A binder at this site on the biotin carboxyl carrier protein of acetyl-CoA carboxylase, from Actinomycetes, faced a surface of mixed chemistry. Flexible, greasy methionines lay beside exposed backbone and charged side chains, so covering the nonpolar part risked cutting polar groups off from water.

The target sequence was: MCAPMIGTFYHAPEPGAPPYVSVGDTITPGQPIGILEVMKMMSPVEADVAGRVVEILAADGTAVEFQQRLIAVEPA

The starting design, a minibinder of 81 residues, was: GPNSPAGIRRRLRETFTDLPGLRILLPQLQVALAELEASGDDTASAQVTARFLKRMIKQAKERIAELEVLEPIYERRVGVQ

A model of the two together, with the target as the first chain:
Amino acid sequence: MCAPMIGTFYHAPEPGAPPYVSVGDTITPGQPIGILEVMKMMSPVEADVAGRVVEILAADGTAVEFQQRLIAVEPA
Amino acid sequence: GPNSPAGIRRRLRETFTDLPGLRILLPQLQVALAELEASGDDTASAQVTARFLKRMIKQAKERIAELEVLEPIYERRVGVQ
Repeated sequence: MCAPMIGTFYHAPEPGAPPYVSVGDTITPGQPIGILEVMKMMSPVEADVAGRVVEILAADGTAVEFQQRLIAVEPA
Repeated sequence: GPNSPAGIRRRLRETFTDLPGLRILLPQLQVALAELEASGDDTASAQVTARFLKRMIKQAKERIAELEVLEPIYERRVGVQ
């Protein structure tokens, strides 16, 4: 599951909110898994596979590059 | 509050500095979406990327429109010309 463009990656919709996904969660295509901030605009990053979240690879509030892996997913 | 004259001036000034960057970014997003749609790629990854780009384009257009409306208001409220 990779970043669609360069930006700052967040695990939750706002500070203090629960994260969109955690290790062990089952996800489906189209499900929001984080937020990407670009030029102060924020948009959900959605899962493009079904499966179980094995690892959160990109830390909360960190810069990510185009196609950088964000989460590791074990396919269903 | 955020609607006080000082809060409005601060928000307008900070937001207005983004306008040049947004004017550069918007056409780049539009080209990326057009190329993706023209590619014929209908994978889940392509669909997710297209939705992301559409949301970013919508937000960029709205912010540019907002900033362009607020520019004359900012100049009038601060009274410095």

All structures and effects on binding described here were computed, not measured, and may be mistaken.

The binder met the target with two helices. On helix 1, L22, L25 and L29 lay against the target's M39, M41 and M5, and D18 formed a salt bridge with target K40. On helix 2, F52, M56, Q59 and A60 covered a patch made of the target's P4, M5, L36, V38, M41 and S43. Earlier in that helix, A44, S45 and V48 met target D48, while the binder's R51 and R55 paired with target E46. Each design was compared with the baseline, meaning the best design up to that point.

The first design combined R11Q and Q28S in helix 1 and scored about level with the start. Neither position had a lasting contact with the target before or after, which probably explains why removing a charge and shortening a polar side chain mattered so little. Neither swap was kept.

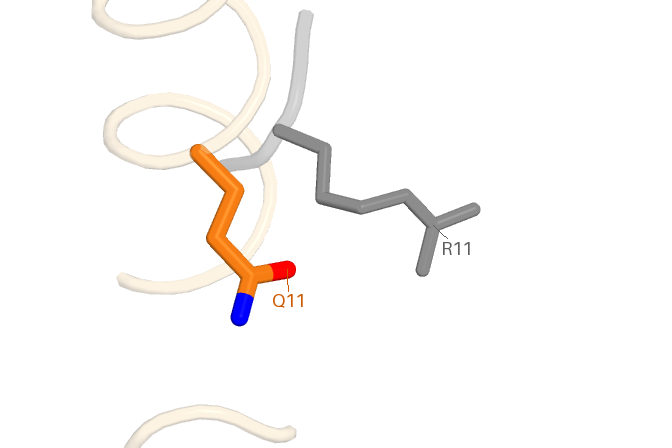
R11Q, with the old binder laid onto the new pose, the old side chain gray and the new one orange; target residues, blue in these close-ups, are too distant to be drawn here. Each close-up shows one of several predicted models, with close polar atoms joined by dashes; the text goes by what most predictions agree on, which may be fewer bonds.

R55W, in helix 2, was predicted to be severely damaging. The arginine had formed a salt bridge with E46 on a target strand, and with tryptophan in its place the binder could no longer be positioned reliably. The loss of the charge pair and the bulk of a rigid ring were both plausible causes, but the uncertain structure could not distinguish them.

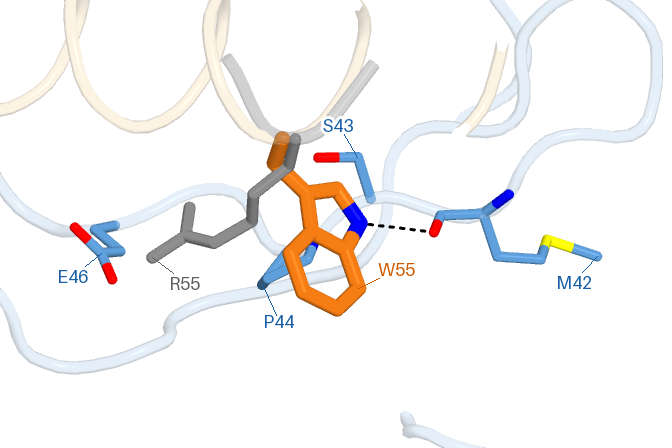
R55W, shown with target residues M42, S43, P44 and E46.

Q59E, one turn further along helix 2, was predicted to bind worse. The glutamine had rested against target M41 and made a hydrogen bond to the backbone of target M42. Glutamate kept the M41 contact but lost the bond. It has nearly the same shape as glutamine, but lacks the amide donor and carries a charge that may have been costly beside a methionine. The binder's R55 gained hydrogen bonds to target S43 and the backbone of P44, evidently without making up the difference.

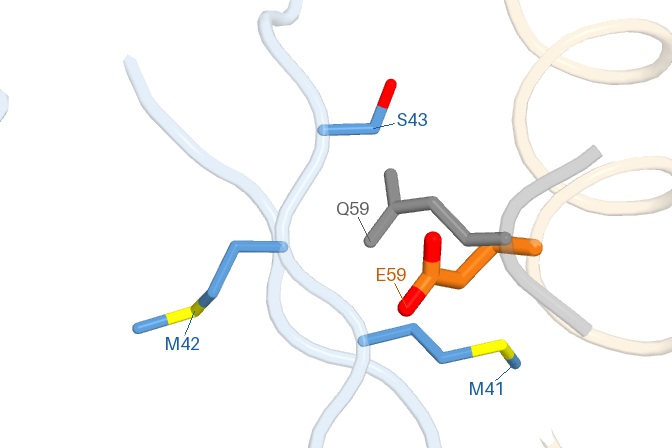
Q59E beside the target's M41, M42 and S43.

The design carrying M56F, in the middle of the helix 2 interface, scored far below the baseline. Methionine had fitted against target V38, M41 and S43, and phenylalanine touched all of these and reached M5 as well. Elsewhere, however, binder L25 lost target M39 and binder A44 lost target D48. Losses so far apart suggested that the stiff ring shifted the seating of the binder, whereas a flexible chain could adapt to the surface. The starting design remained the baseline.

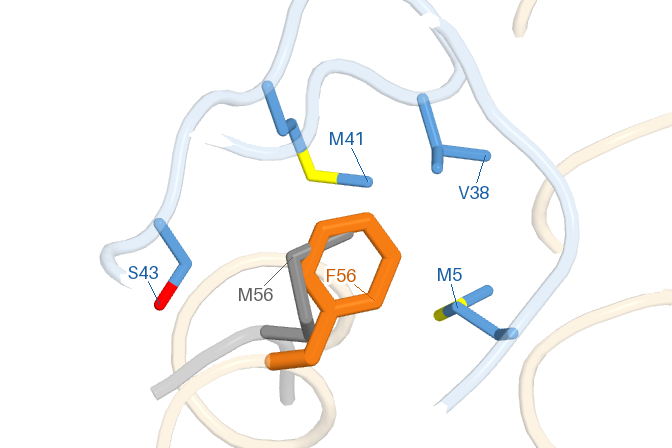
M56F among target residues M5, V38, M41 and S43.

L53W and Q59M, made together in helix 2, were predicted to be advantageous. L53 had not engaged the target, whereas the tryptophan, whose ring carries an NH donor, made a hydrogen bond to the backbone of target P4. M59 gave up the bond to the target's M42 backbone but stayed against M41, a natural partner for a nonpolar side chain. In addition, binder F52 reached target P44, and binder R55 formed hydrogen bonds to target S43 and the P44 backbone.

Neither swap was tested alone, so the credit belonged to the pair. The result did show that a design could improve without the M42 bond, hinting that charge had been part of the trouble with Q59E. Both swaps entered the baseline.

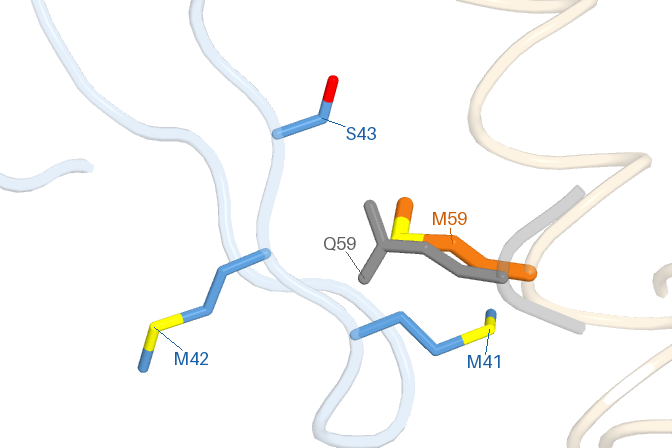
Q59M, with the target's M41, M42 and S43.

The next design brought together L22F in helix 1 and V48I, R55A and A60V in helix 2, and was expected to be a much weaker binder. The enlarged side chains kept their target partners: M39 and M41 for F22, E46 and D48 for I48, and M41 for V60. Alanine at 55 only grazed target S43, giving up the salt bridge to E46 and the hydrogen bonds to S43 and P44. That loss was the likeliest cause and agreed with R55W, although crowding from the other swaps could not be excluded.

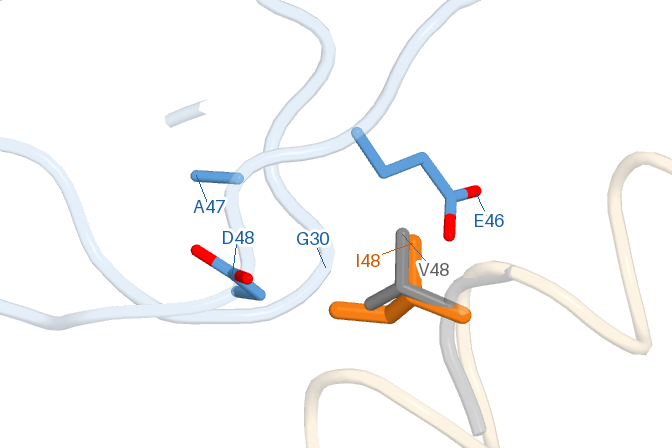
V48I, shown with target residues G30, E46, A47 and D48.

P20R, in helix 1, scored above the baseline and was carried forward. Neither residue held a contact with the target, and the only other change was that binder D18 stopped lying closely against target K40, so the contacts did not explain the gain. Replacing a proline can steady a helix, and an added positive charge might suit a target that is acidic overall, but both ideas remained conjecture.

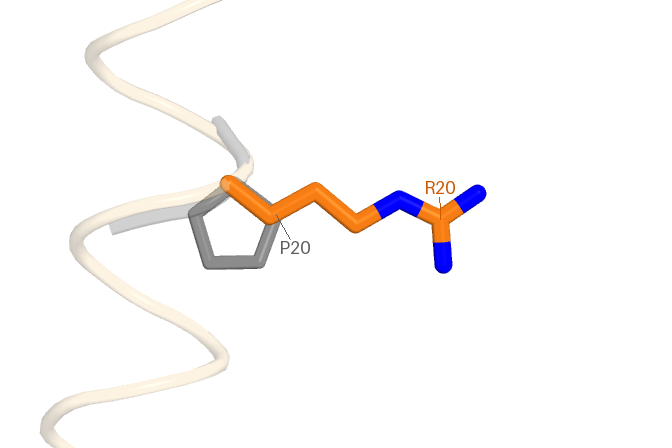
P20R, with no target residue near enough to be drawn.

V48T, in helix 2, was predicted to be tolerated, leaving the baseline unchanged. Threonine sat against target E46 and D48 just as valine had. The two side chains share a branched shape and a similar size, and the new hydroxyl found no hydrogen bond, so this acidic edge of the site appeared to accept either.

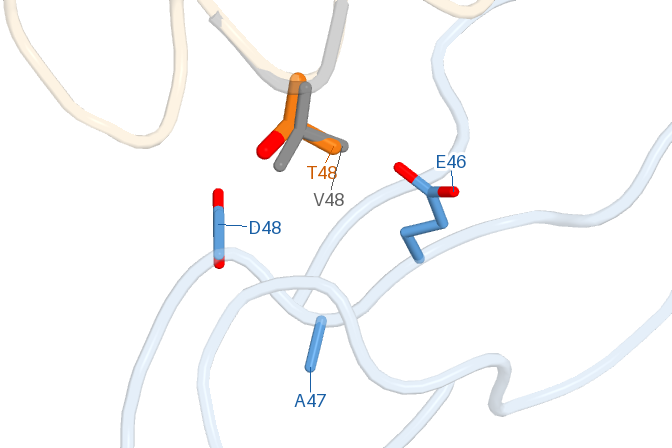
V48T beside the target's E46, A47 and D48.

Pairing V48T with A65V, further along helix 2, gave a design predicted to bind about as well as the baseline. T48 again kept the contacts with target E46 and D48, and position 65 stayed out of the interface. Binder L25 picked up a contact with target M39, one also seen in the starting design, with no evident benefit. The pair was not kept.

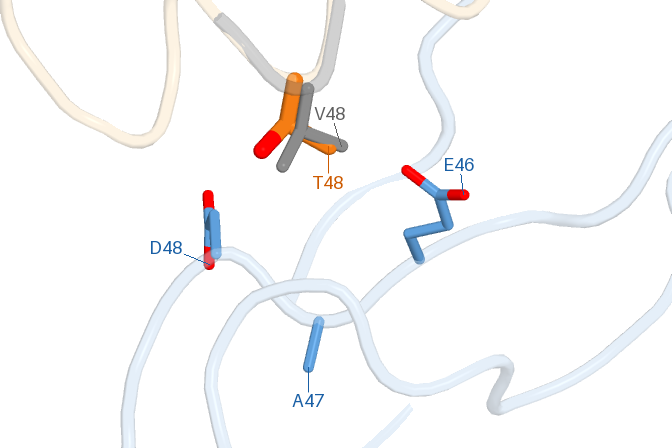
V48T in the design that also carried A65V, with target E46, A47 and D48.

R51A, in helix 2, scored about the same as the baseline and was not adopted. It removed a salt bridge to target E46, and the alanine made no contact in its place. Meanwhile binder L25 touched target M39 and binder W53 reached target F66. Those contacts may have offset the loss, or R51 may have added little while R55 still paired with E46. Arginines sharing one acidic partner need not contribute equally.

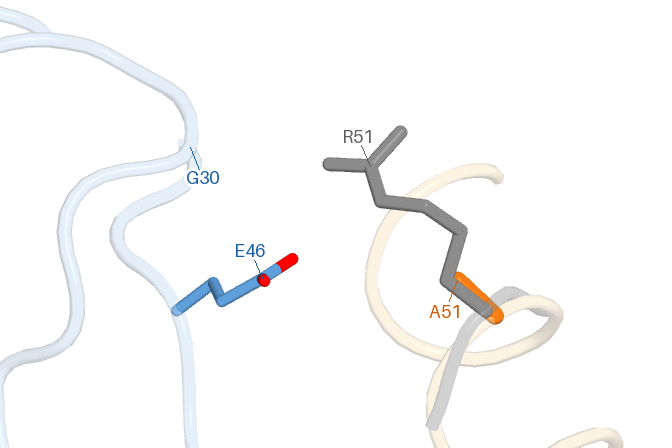
R51A, shown with target residues G30 and E46.

D41I, in the loop between the binder's helices, was predicted to be neutral. Neither the aspartate nor the isoleucine engaged the target, and the only addition was again binder L25 against target M39. Even a sharp change from charged to nonpolar seemed to matter little at this position, and the baseline stood.

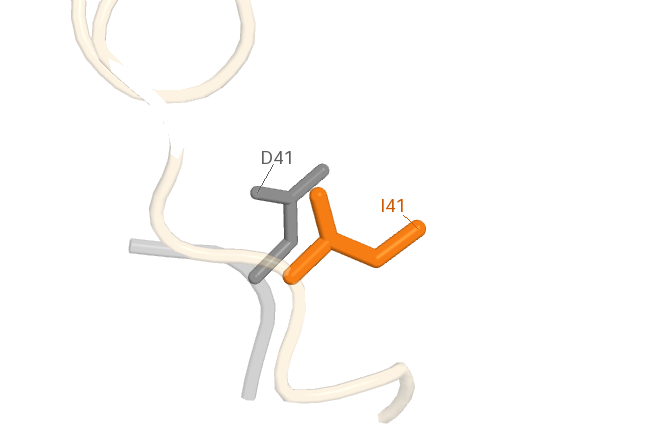
D41I in the binder's loop, with no target residue within drawing range.

A design with R11Q and V48T was expected to be neither a stronger nor a weaker binder. Position 11 remained clear of the target, T48 lay against target E46 and D48, and binder L25 met target M39. Both swaps had been tolerated in earlier designs, and combining them gave no reason to change the baseline.

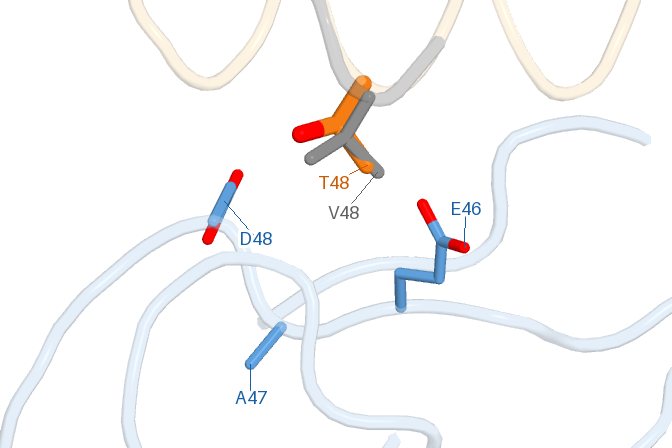
V48T in the design that also carried R11Q, beside target E46, A47 and D48.

L22D, in helix 1, was predicted to be damaging. Leucine had covered target M39 and M41, which the shorter aspartate hardly reached. The swap probably cost nonpolar contact while placing a charge where the methionines could not stabilize it. Binder R63 gained a hydrogen bond to the backbone of target M39 and a contact with M41, but the design still fell short.

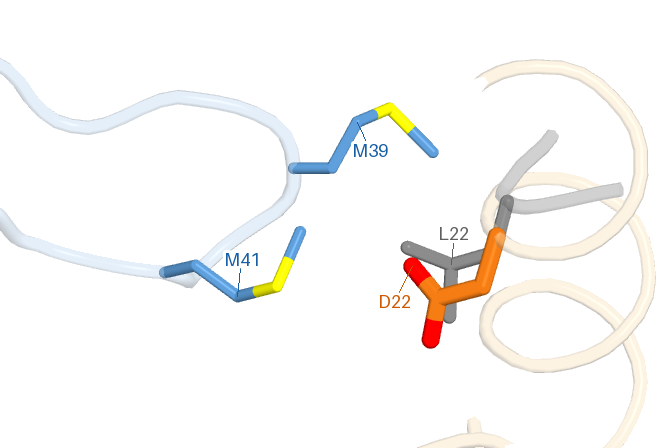
L22D next to the target's M39 and M41.

F16R in helix 1, combined with Q47R, V48T and V80N in helix 2, was predicted to bind better. Of these positions only 48 touched the target, still at E46 and D48, and V48T alone had made no clear difference. Binder L25 met target M39, but it had also done so in several neutral designs, so the contacts left the gain unexplained. As with P20R, the added arginines may have favored the acidic target from a distance, though no design isolated them. All four swaps joined the baseline.

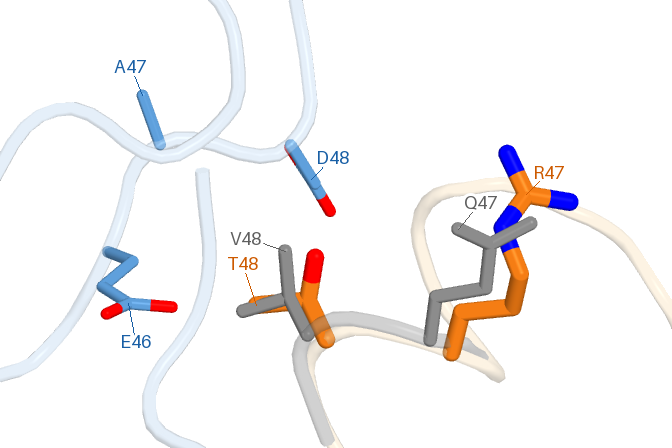
V48T and Q47R, shown with target residues E46, A47 and D48.

The helix 2 pair T49L and R55F scored below this new baseline. Leucine made fuller contact with target P4, which threonine had only brushed. Phenylalanine lay against target S43 and P44, but could replace neither the arginine's hydrogen bonds to them nor its salt bridge to E46, and binder F52 lost its contact with P44. Although the swaps were not separated, the result fitted the earlier signs that position 55 needed polar interactions as well as size.

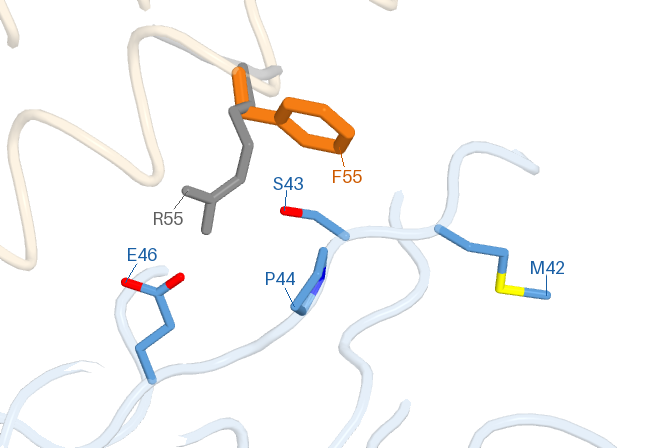
R55F against the target's M42, S43, P44 and E46.

T48Q, T49V, R55E and M56R, all in helix 2, were together predicted to be highly damaging. No trustworthy arrangement of the complex emerged, so the new contacts were unknown. In the baseline, T48 had met the target's acidic edge, T49 had skimmed target P4, R55 had paired with target E46, and M56 had nestled among target M5, V38 and M41. In that arrangement, R55E would face a like charge and M56R would push a charge into a nonpolar patch. Either could have disrupted the interface, but no single swap could be blamed.

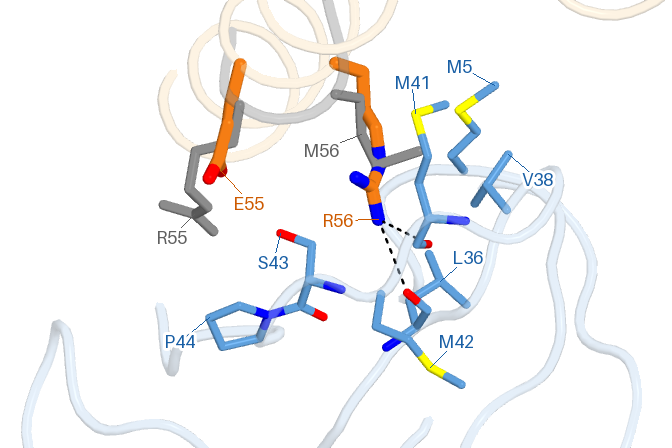
M56R and R55E, with target residues including M5, V38, M41, S43 and P44.

A44K, near the beginning of helix 2, was predicted to be tolerated but was not carried forward. Alanine had made only glancing contact with target D48, and lysine made equally light contact with target P29 and D48. No salt bridge formed, perhaps because the lysine stayed mostly in water. Adding positive charge was therefore not always enough to improve a design.

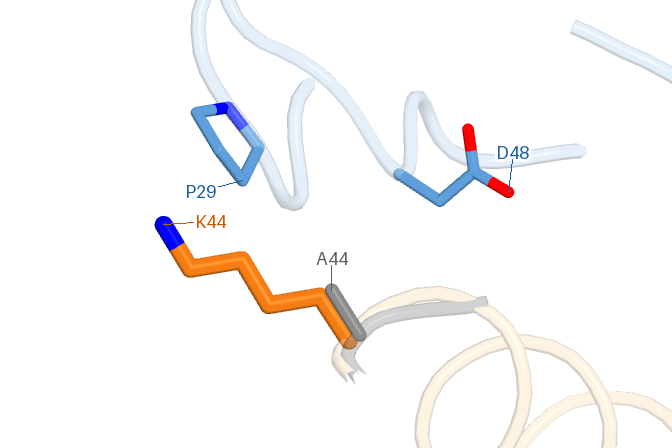
A44K near target residues P29 and D48.

With F52T and W53Q, neighbors in helix 2, the design was expected to be a far weaker binder. F52 had spanned target P4, M5, L36, S43 and P44, and threonine retained only P4. Glutamine at 53 preserved the hydrogen bond to the target's P4 backbone, which pointed to the missing phenyl ring as the main cause, although the tryptophan's bulk may also have mattered.

The surrounding contacts shifted too. Binder T48 lost target E46, and binder R55 lost its bond to the P44 backbone. New contacts from the binder's L25, T49 and M56 to the target's V38, P4 and S43, respectively, did not compensate.

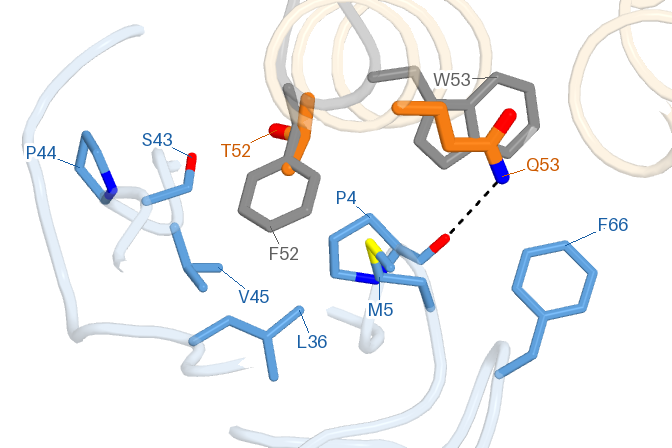
F52T and W53Q, with target residues including P4, M5, L36, S43, P44 and F66.

The best design overall carried F16R, P20R, Q47R, V48T, L53W, Q59M and V80N. It scored far above the start, and its interface was predicted with confidence.

Its sequence was: GPNSPAGIRRRLRETRTDLRGLRILLPQLQVALAELEASGDDTASARTTARFWKRMIKMAKERIAELEVLEPIYERRVGNQ

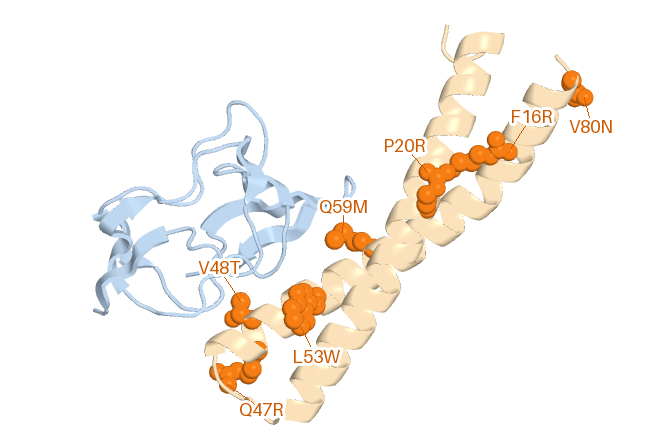
The whole final complex, with the target pale blue, the binder pale orange and the side chains that differ from the start as orange spheres.

Taken together, the predictions favored a nonpolar core with well-placed polar groups around it. The binder's core had a broad aromatic ring at 52, over target P4, M5, L36 and P44, and a flexible methionine at 56, against target M5, V38 and M41. Leucine at 22 covered target M39 and M41, with the binder's uncharged M59 and A60 also against M41. The clearest polar preference was arginine at 55, linking target E46, S43 and the P44 backbone; every design that replaced it scored lower. Tryptophan at 53, bonded to the target's P4 backbone, was favored in combination with M59.

The binder's positions 44 and 51 had room for change, and 48 accepted valine or threonine. Arginines outside the interface, at 16, 20 and 47, accompanied gains whose cause stayed uncertain. The predictions argued against acidic side chains at 22 or 59, a rigid ring at 56, and an aromatic in place of R55. On the less direct evidence of combined swaps, they also disfavored a charge at 56, a small or acidic residue at 55, and a small side chain in place of F52.